Designing a minibinder against a Streptomyces DUF4232 protein

The target is a DUF4232 domain-containing protein from Streptomyces, possibly just one domain of it.

Target sequence: MKFTATLAEATTGSYLLKITNKGSKACRALGHPVVTFGELDGQATERGAAPGIEDALRLAPGESAYAGLMGGGNDGTGRTVDSIAMTMNTESDLAQTPLKAPTPGLYVASDRNSVTAWVGTAEDALSL

Starting binder sequence: SNYTYIIDVYKDGKLLERFTLKENDSAIHKDKKGREIELLVVEGLLLVFGEEGVPAHYYKYKFSKERIKQ

Modelled complex:
């Protein structure tokens, strides 16, 4: 399965991740993206529930899915990073090449950072 | 939406291109290598999605809005 992944800043500390199916077959966007912040240990905290595999968002060739990523605001508990890395949540243990994207000055709160599950529109991702 | 959104794309201080979009519209511009950069307006925000490898600071964007009269 082939996809492209991109990142857009929505407001300070809030980003949208976008994936697009570049393959010739439909695929499903499972769960939440797996995101790491710069050189920090750990992964972004999953926010909200995701559907099970059989109900996961289906992407035909050329279709896109979105997820919201938040640093959580400067509450004094965290650190600033200038990049993220993202991989897809998969049932496969095949290696992935992470999406790496700049996030200049992103403050990551220890307990308040989050990433949403994949959804079908940018508007829905911003609303979660 | 009651607004039209204007996006000016700059490189090195020079205006290269202007887009006029409605809410939930997008436009594409390309870098010198043909890589696509999508400009999407959602909930009054400008979202800039570049293909992997396009430097985030390579272009500057001026984002403004104009109330629709009529």
């Amino acid at each position: 399965m082939k996809f492209t992944a991109t990142l857009a800043e929505a407001t300070t500390g809030s980003y949208l991740l976008k994936i697009t199916n570049k393959g010739s077959k439909a695929c499903r966007a499972l769960g939440h993206p797996v995101v790491t912040f710069g050189e920090l240990d750990g992964q972004a905290t999953e926010r909200g529930a995701a559907p099970g595999i059989e109900d996961a968002l289906r992407l035909a060739p050329g279709e896109s899915a979105y997820a919201g990523l938040m640093g959580g605001g400067n509450d004094g508990t965290g650190r600033t990073v200038d990049s993220i890395a993202m991989t897809m949540n998969t049932e496969s243990d095949l290696a992935q090449t992470p999406l790496k994207a700049p996030t200049p000055g992103l403050y990551v709160a220890s307990d308040r950072n989050s990433v949403t599950a994949w959804v079908g529109t940018a508007e829905d991702a911003l609303s979660l | 939406s009651n607004y039209t959104y204007i996006i000016d794309v700059y490189k090195d201080g020079k205006l290269l291109e202007r887009f006029t979009l409605k809410e939930n519209d997008s436009a594409i511009h390309k870098d010198k290598k043909g890589r696509e950069i999508e400009l999407l307006v959602v909930e009054g925000l400008l979202l800039v999605f570049g293909e992997e490898g396009v430097p985030a600071h390579y272009y500057k964007y001026k984002f403004s809005k104009e109330r629709i009269k009529q």

The structures and binding effects described here are all computed predictions, and none comes from an experiment.

1. What happens when the binder takes E43R and V48A? Its loop residue E43 rests against target E123, bringing two negative charges together, while V48 on strand 5 grazes target L7 and A8. Prediction: The mutant ranks better and becomes the parent sequence, the base for further mutations. R43 still lies against target E123 and adds a hydrogen bond to target S127, while A48 remains peripheral. Binder F49 and H57 also reach target Y66 and P102, respectively. Relief of charge repulsion is a likely reason, though neither mutation is tested alone.

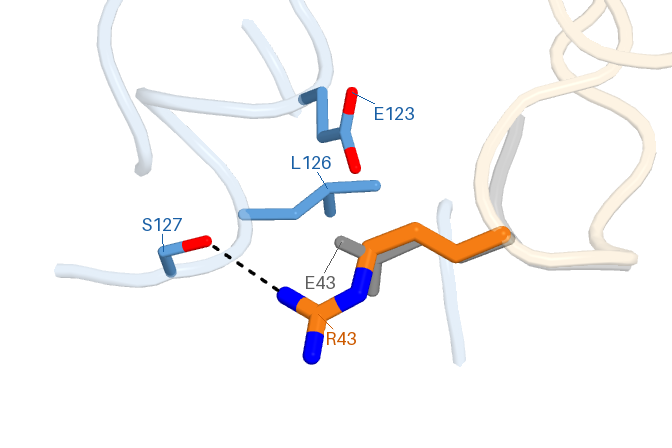
E43R is shown with target E123, L126 and S127, the old side chain in gray, the new in orange and target residues in blue. Here and below, any dashes link polar atoms that lie close in one sampled model; the text follows the consensus of the predictions, so the two can differ.

2. How does the binder respond to Y10F, G34K and A48P? Y10 on strand 1 and G34 on strand 4 have no lasting target contact, and A48 just brushes target L7 and A8. Prediction: It ranks far worse, and the parent sequence stays. No reliable complex emerges, so contacts cannot explain the loss. Proline lacks a backbone NH and may distort strand 5.

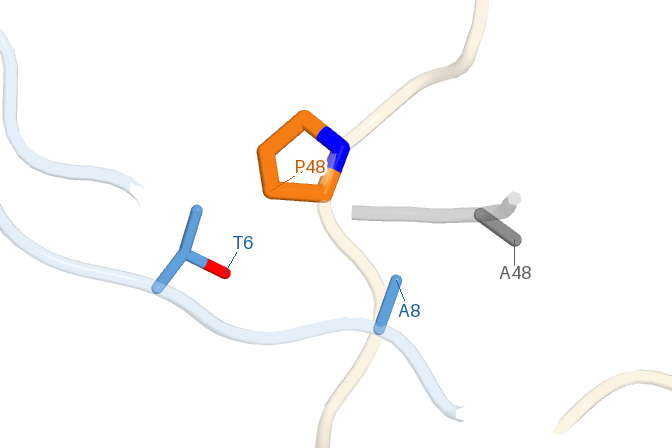
A48P is overlaid on the parent's pose beside target T6 and A8.

3. What do E38L, L46I and H57Y do together? E38 on strand 4 forms a salt bridge with target K18, L46 on strand 5 skims target E9, and loop residue H57 leans on target P102. Prediction: Predicted affinity is lower, so the mutations are dropped. L38 hardly reaches target K18, while I46 and Y57 keep their predecessors' contacts. Binder L45 gains contact with target A10 and L126, but losing the salt bridge probably outweighs that.

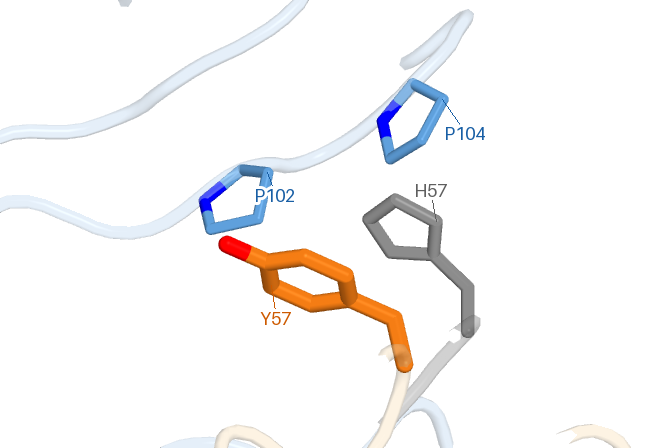
H57Y appears with target P102 and P104.

4. Where do E38A, L47Y and E51R leave the design? E38 pairs with target K18, L47 on strand 5 sits against target A10, and loop residue E51 lightly touches target T6. Prediction: There is a large predicted loss, and the parent sequence is kept. The binder cannot be placed with confidence. Alanine cannot form the salt bridge, and tyrosine may crowd a spot suited to leucine, but their effects cannot be separated from the charge reversal at 51.

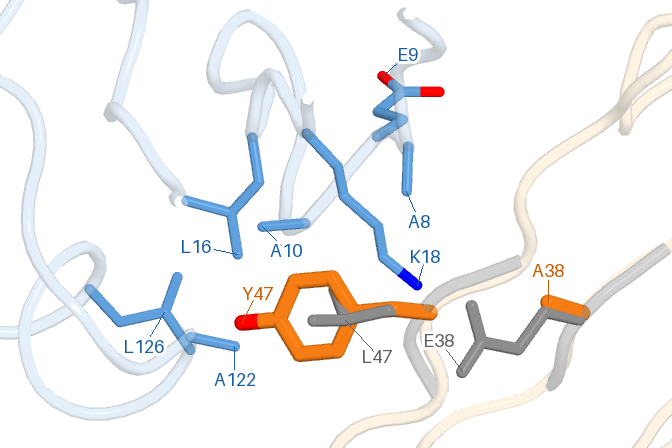
L47Y and E38A are overlaid on the parent's pose near target A8, A10, L16 and K18.

5. Does anything change with G53D and V54Y? Both positions lie in a binder loop with no steady contact with the target. Prediction: The pair is computed to be favorable and joins the parent sequence. Neither new residue makes a lasting contact, so the interface offers no direct explanation. Replacing a flexible glycine might influence the loop's shape.

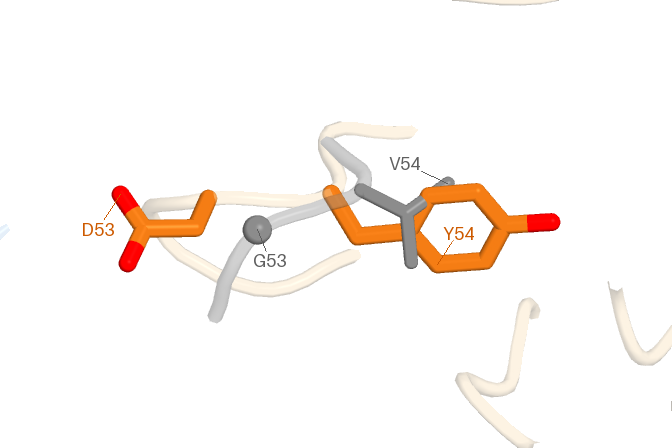
G53D and V54Y are shown, with no target residue close enough to draw.

6. What follows from R43L with A48P? In the current parent, R43 lies against target E123, forms a salt bridge with it and hydrogen-bonds to target S127. A48 grazes target L7 and A8. Prediction: This mutant ranks far worse and is set aside. L43 meets target E123 and L126 without the polar bonds. P48 makes a backbone hydrogen bond to target T6 and binder L47 reaches target A8, but binder F49 loses target Y66. Both the missing arginine and a proline-induced shift of the strand could contribute.

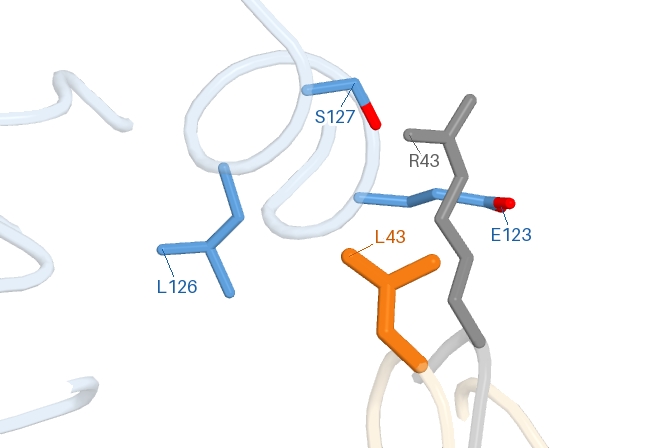
R43L is drawn beside target E123, L126 and S127.

7. How does R43L fare alongside L47F? R43 bonds to target E123 and S127, and L47 rests on target A10. Prediction: The combination is predicted to be very harmful and is not kept. L43 again meets target E123 and L126, while F47 spreads across target T6, A8, L16 and L126. However, binder G50 loses its backbone hydrogen bond with target L7, and binder F49 and E52 part from target Y66 and K100. The larger ring may win its contacts by displacing the strand around it.

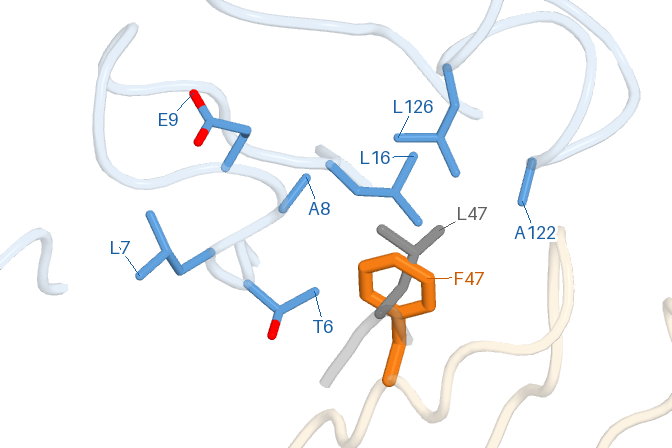
L47F is shown among target T6, A8, L16 and L126.

8. What is the effect of N24D and F49Y? N24 on strand 3 brushes target E123, while F49 on strand 5 nestles among target T6, L7, A8, L16, K18 and Y66. Prediction: Predicted affinity is much lower, leaving the parent sequence in place. There is no dependable bound structure. The added hydroxyl may not fit the phenylalanine's largely nonpolar site, and D24 may be repelled by target E123.

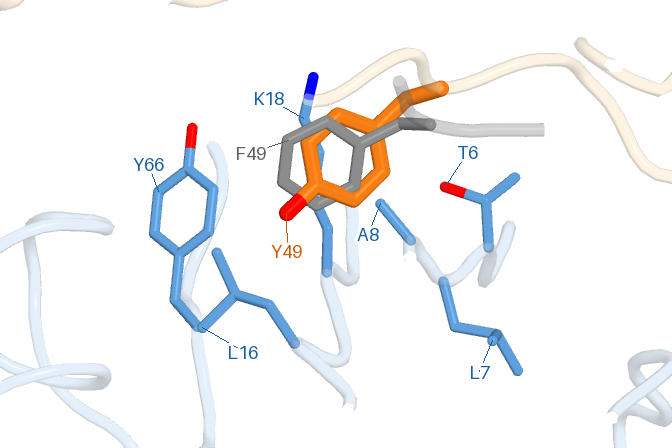
F49Y appears with target T6, L7, A8, L16, K18 and Y66.

9. What if R43L, L45F and E52K come together? R43 engages target E123 and S127, L45 on strand 5 skims target L126, and loop residue E52 lies against target K100. Prediction: The set is computed to be strongly unfavorable and is discarded. The binder's placement is too uncertain to read contacts from. Lost arginine bonds, added bulk at 45 and a positive charge beside target K100 are all plausible causes.

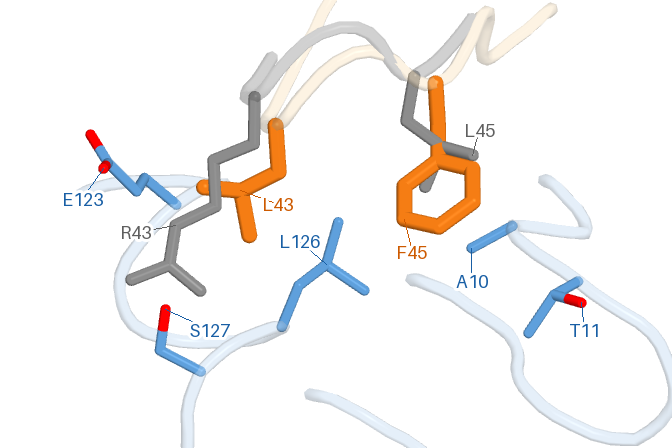
R43L and L45F are drawn with target A10, T11, E123, L126 and S127.

10. How do L45F and E52D compare with the parent? L45 has only glancing contact with target L126, and E52 leans on target K100. Prediction: They bring a large predicted loss and are not carried forward. F45 settles on target A10 and T11 and binder L47 reaches target A8, but the shorter D52 has no steady partner. The backbone bond from binder G50 to target L7 disappears, and binder F49 and P55 leave target Y66 and P102. As in mutant 7, a new ring may be moving the strand out of position.

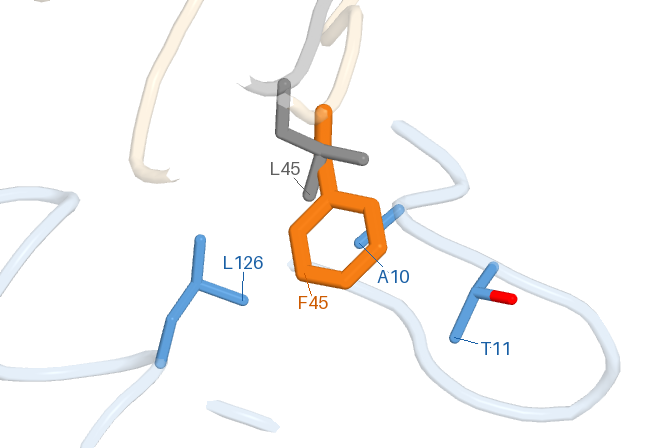
L45F is shown near target A10, T11 and L126.

11. What comes of R43N, F49N and E51I? R43 bonds to target E123 and S127, F49 covers the patch around target L16 and Y66, and E51 grazes target A5, T6 and P102. Prediction: The mutant ranks far worse, so the parent sequence stands. No trustworthy complex is obtained. Asparagine probably supplies neither the reach of arginine nor the broad nonpolar face of phenylalanine, though the three mutations cannot be judged separately.

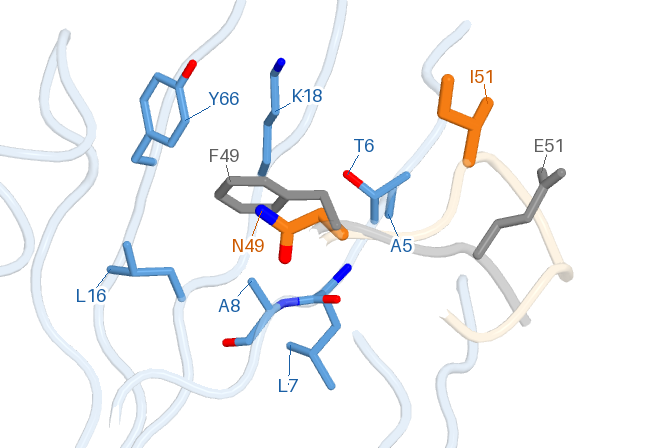
F49N and E51I are overlaid on the parent's pose near target A5, T6, L16, K18 and Y66.

12. How does the interface take L47A and F49I? L47 contacts target A10, and F49 contacts target T6, L7, A8, L16, K18 and Y66. Prediction: The pair is predicted to be highly harmful and is left behind. The binder finds no well-defined position. Both replacements are nonpolar but smaller, which suggests that this surface needs a matching size and shape as well as hydrophobicity.

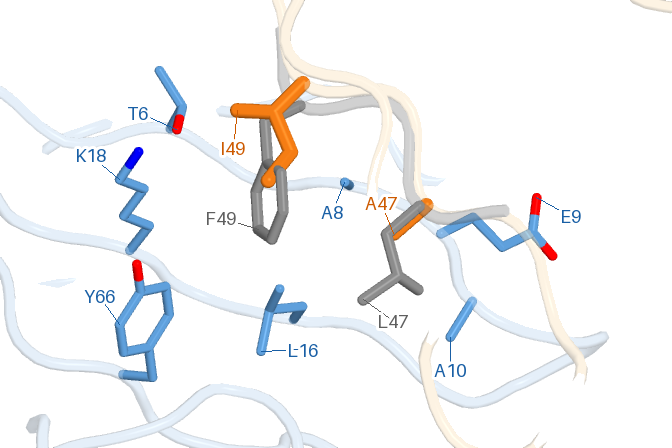
F49I and L47A appear with target T6, A8, A10, L16, K18 and Y66.

13. Which way do N24R and E38I move the design? N24 lightly touches target E123, and E38 holds the salt bridge to target K18. Prediction: Predicted affinity is far lower, and the parent sequence is unchanged. Arginine could in principle pair with target E123, but there is no reliable structure to show it. Losing the acid at 38 is a likely cost, consistent with mutants 3 and 4.

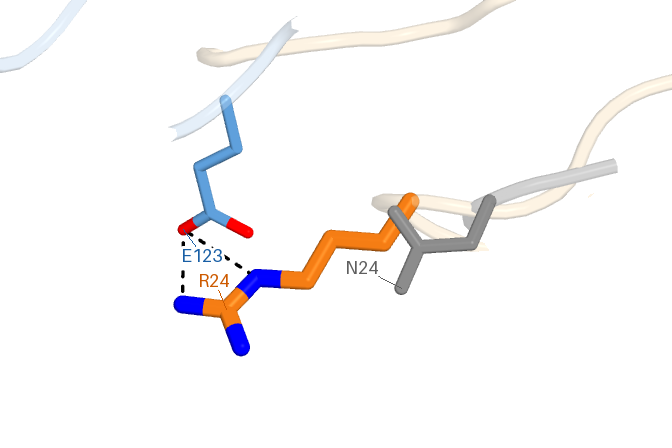
N24R is drawn beside target E123.

14. What results from A48N and E52F? A48 skims target L7 and A8, while E52 rests on target K100. Prediction: The pair is predicted to be harmless, ranking about the same, and the parent sequence is retained. N48 only brushes target L7, A8 and E9, but F52 contacts target A5, T6, L7, L17, M86, L99, K100 and A101. Binder H57 hydrogen-bonds to the backbone of target P102, which binder Y58 now also touches. The contacts do not explain the absence of a gain, although asparagine's modest strand preference could offset the added packing.

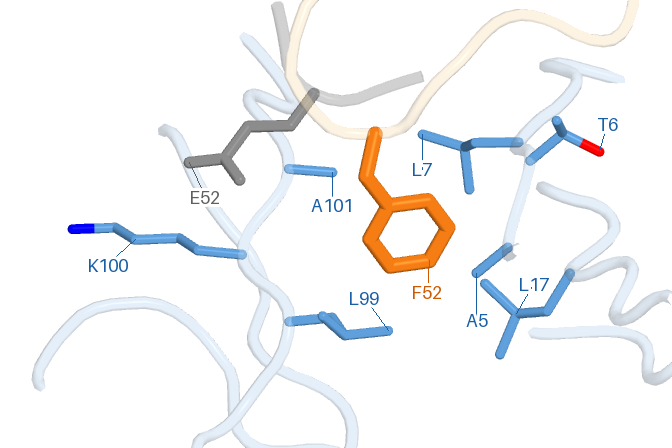
E52F is shown among target A5, T6, L7, L17, L99, K100 and A101.

15. How do K14V, V42A and H57Y play out? K14 on strand 2 has no steady target contact, V42 on strand 4 presses on target helix residues A122, E123 and L126, and H57 lies on target P102 and P104. Prediction: The result is a predicted gain, and all three enter the parent sequence. V14 stays out of contact, A42 touches only target A122, and Y57 keeps both prolines. Binder R43 trades its salt bridge and its bond to target S127 for a hydrogen bond to the backbone of target E123 and contact with target L126. Binder L47 adds target A8. A smaller residue at 42 may let its neighbors settle more closely, but no single mutation can take the credit.

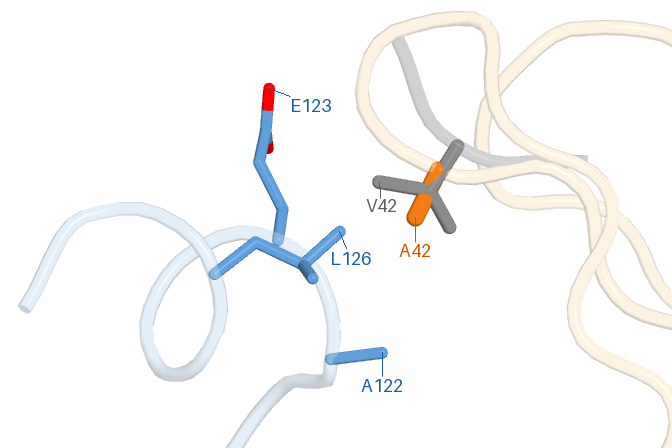
V42A appears with target A122, E123 and L126.

16. What happens with E38W and G50R? E38 pairs with target K18, and G50 on strand 5 makes a backbone-to-backbone hydrogen bond with target L7. Prediction: The mutant is computed to be very unfavorable and is dropped. W38 merely grazes target K18, and R50 brushes target T6 and L7 without the backbone bond. Binder R43 shifts its hydrogen bond back to target S127, and binder P55 and Y57 lose target P102. Removing two polar anchors at once probably accounts for the loss.

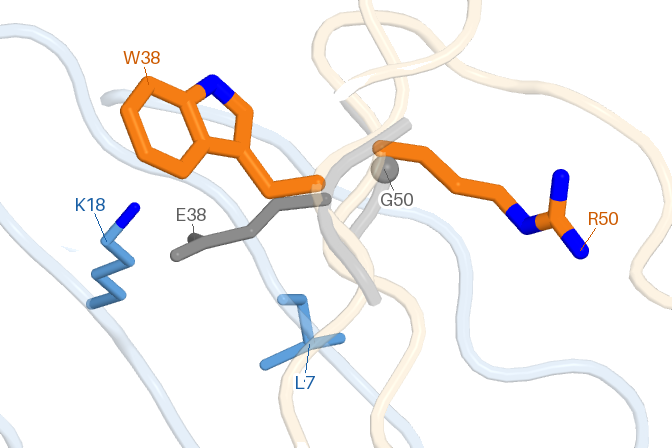
G50R and E38W are drawn with target L7 and K18.

17. What do R43F, A48V and Y57H bring? R43 bonds to the backbone of target E123 and lies against E123 and L126. A48 skims target L7 and A8, and Y57 covers target P102 and P104. Prediction: The mutant ranks far worse, and the parent sequence stays. V48 and H57, both starting residues, keep the contacts at their positions. F43 retains the packing but not the hydrogen bond, and binder A42 and L45 come away from target A122 and L126. This suggests that packing alone cannot replace arginine, although the reversions may contribute.

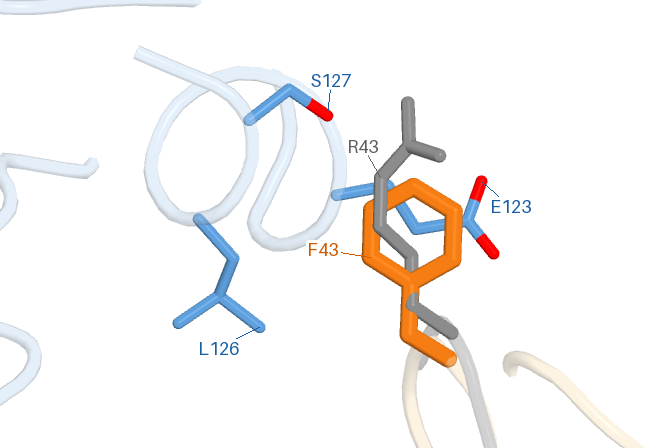
R43F is shown beside target E123, L126 and S127.

The best design is mutant 15, which carries K14V, V42A, E43R, V48A, G53D, V54Y and H57Y. It ranks far better than the starting binder, and its interface is predicted with confidence.

Final binder sequence: SNYTYIIDVYKDGVLLERFTLKENDSAIHKDKKGREIELLVARGLLLAFGEEDYPAYYYKYKFSKERIKQ

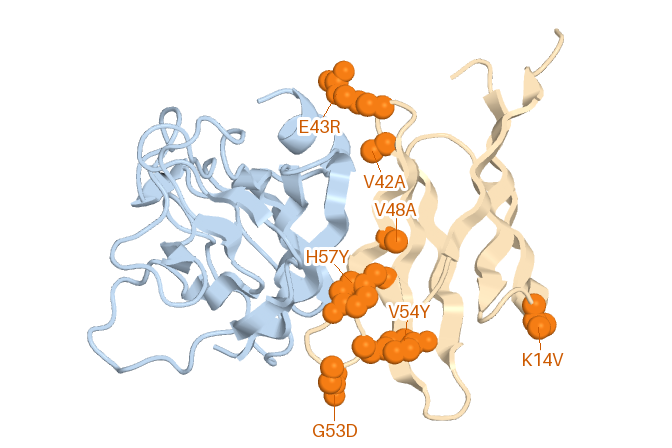
The final complex has the target in pale blue and the binder in pale orange, with side chains that differ from the start as orange spheres.

The predictions favor a binder that lays a closely fitted strand along the target's. Binder F49 supplies a nonpolar ring for the patch around target L16 and Y66, L47 supplies a medium aliphatic chain for target A8, A10 and L16, and G50 makes the backbone bond to target L7. Around this core, they favor an acid at binder position 38 for target K18, and a long, positive hydrogen-bond donor at 43 for the target helix around E123. Binder A42 and L45 add nonpolar contact with that helix, while P55 and an aromatic residue at 57 meet the target's P102 loop.

The predictions argue against proline at binder position 48, aromatic rings at 43, 45 or 47, and replacing E38, R43, F49 or G50, although these lessons all come from combined mutations. They favor preserving the backbone bond and the fit of F49 over adding contacts that disturb them.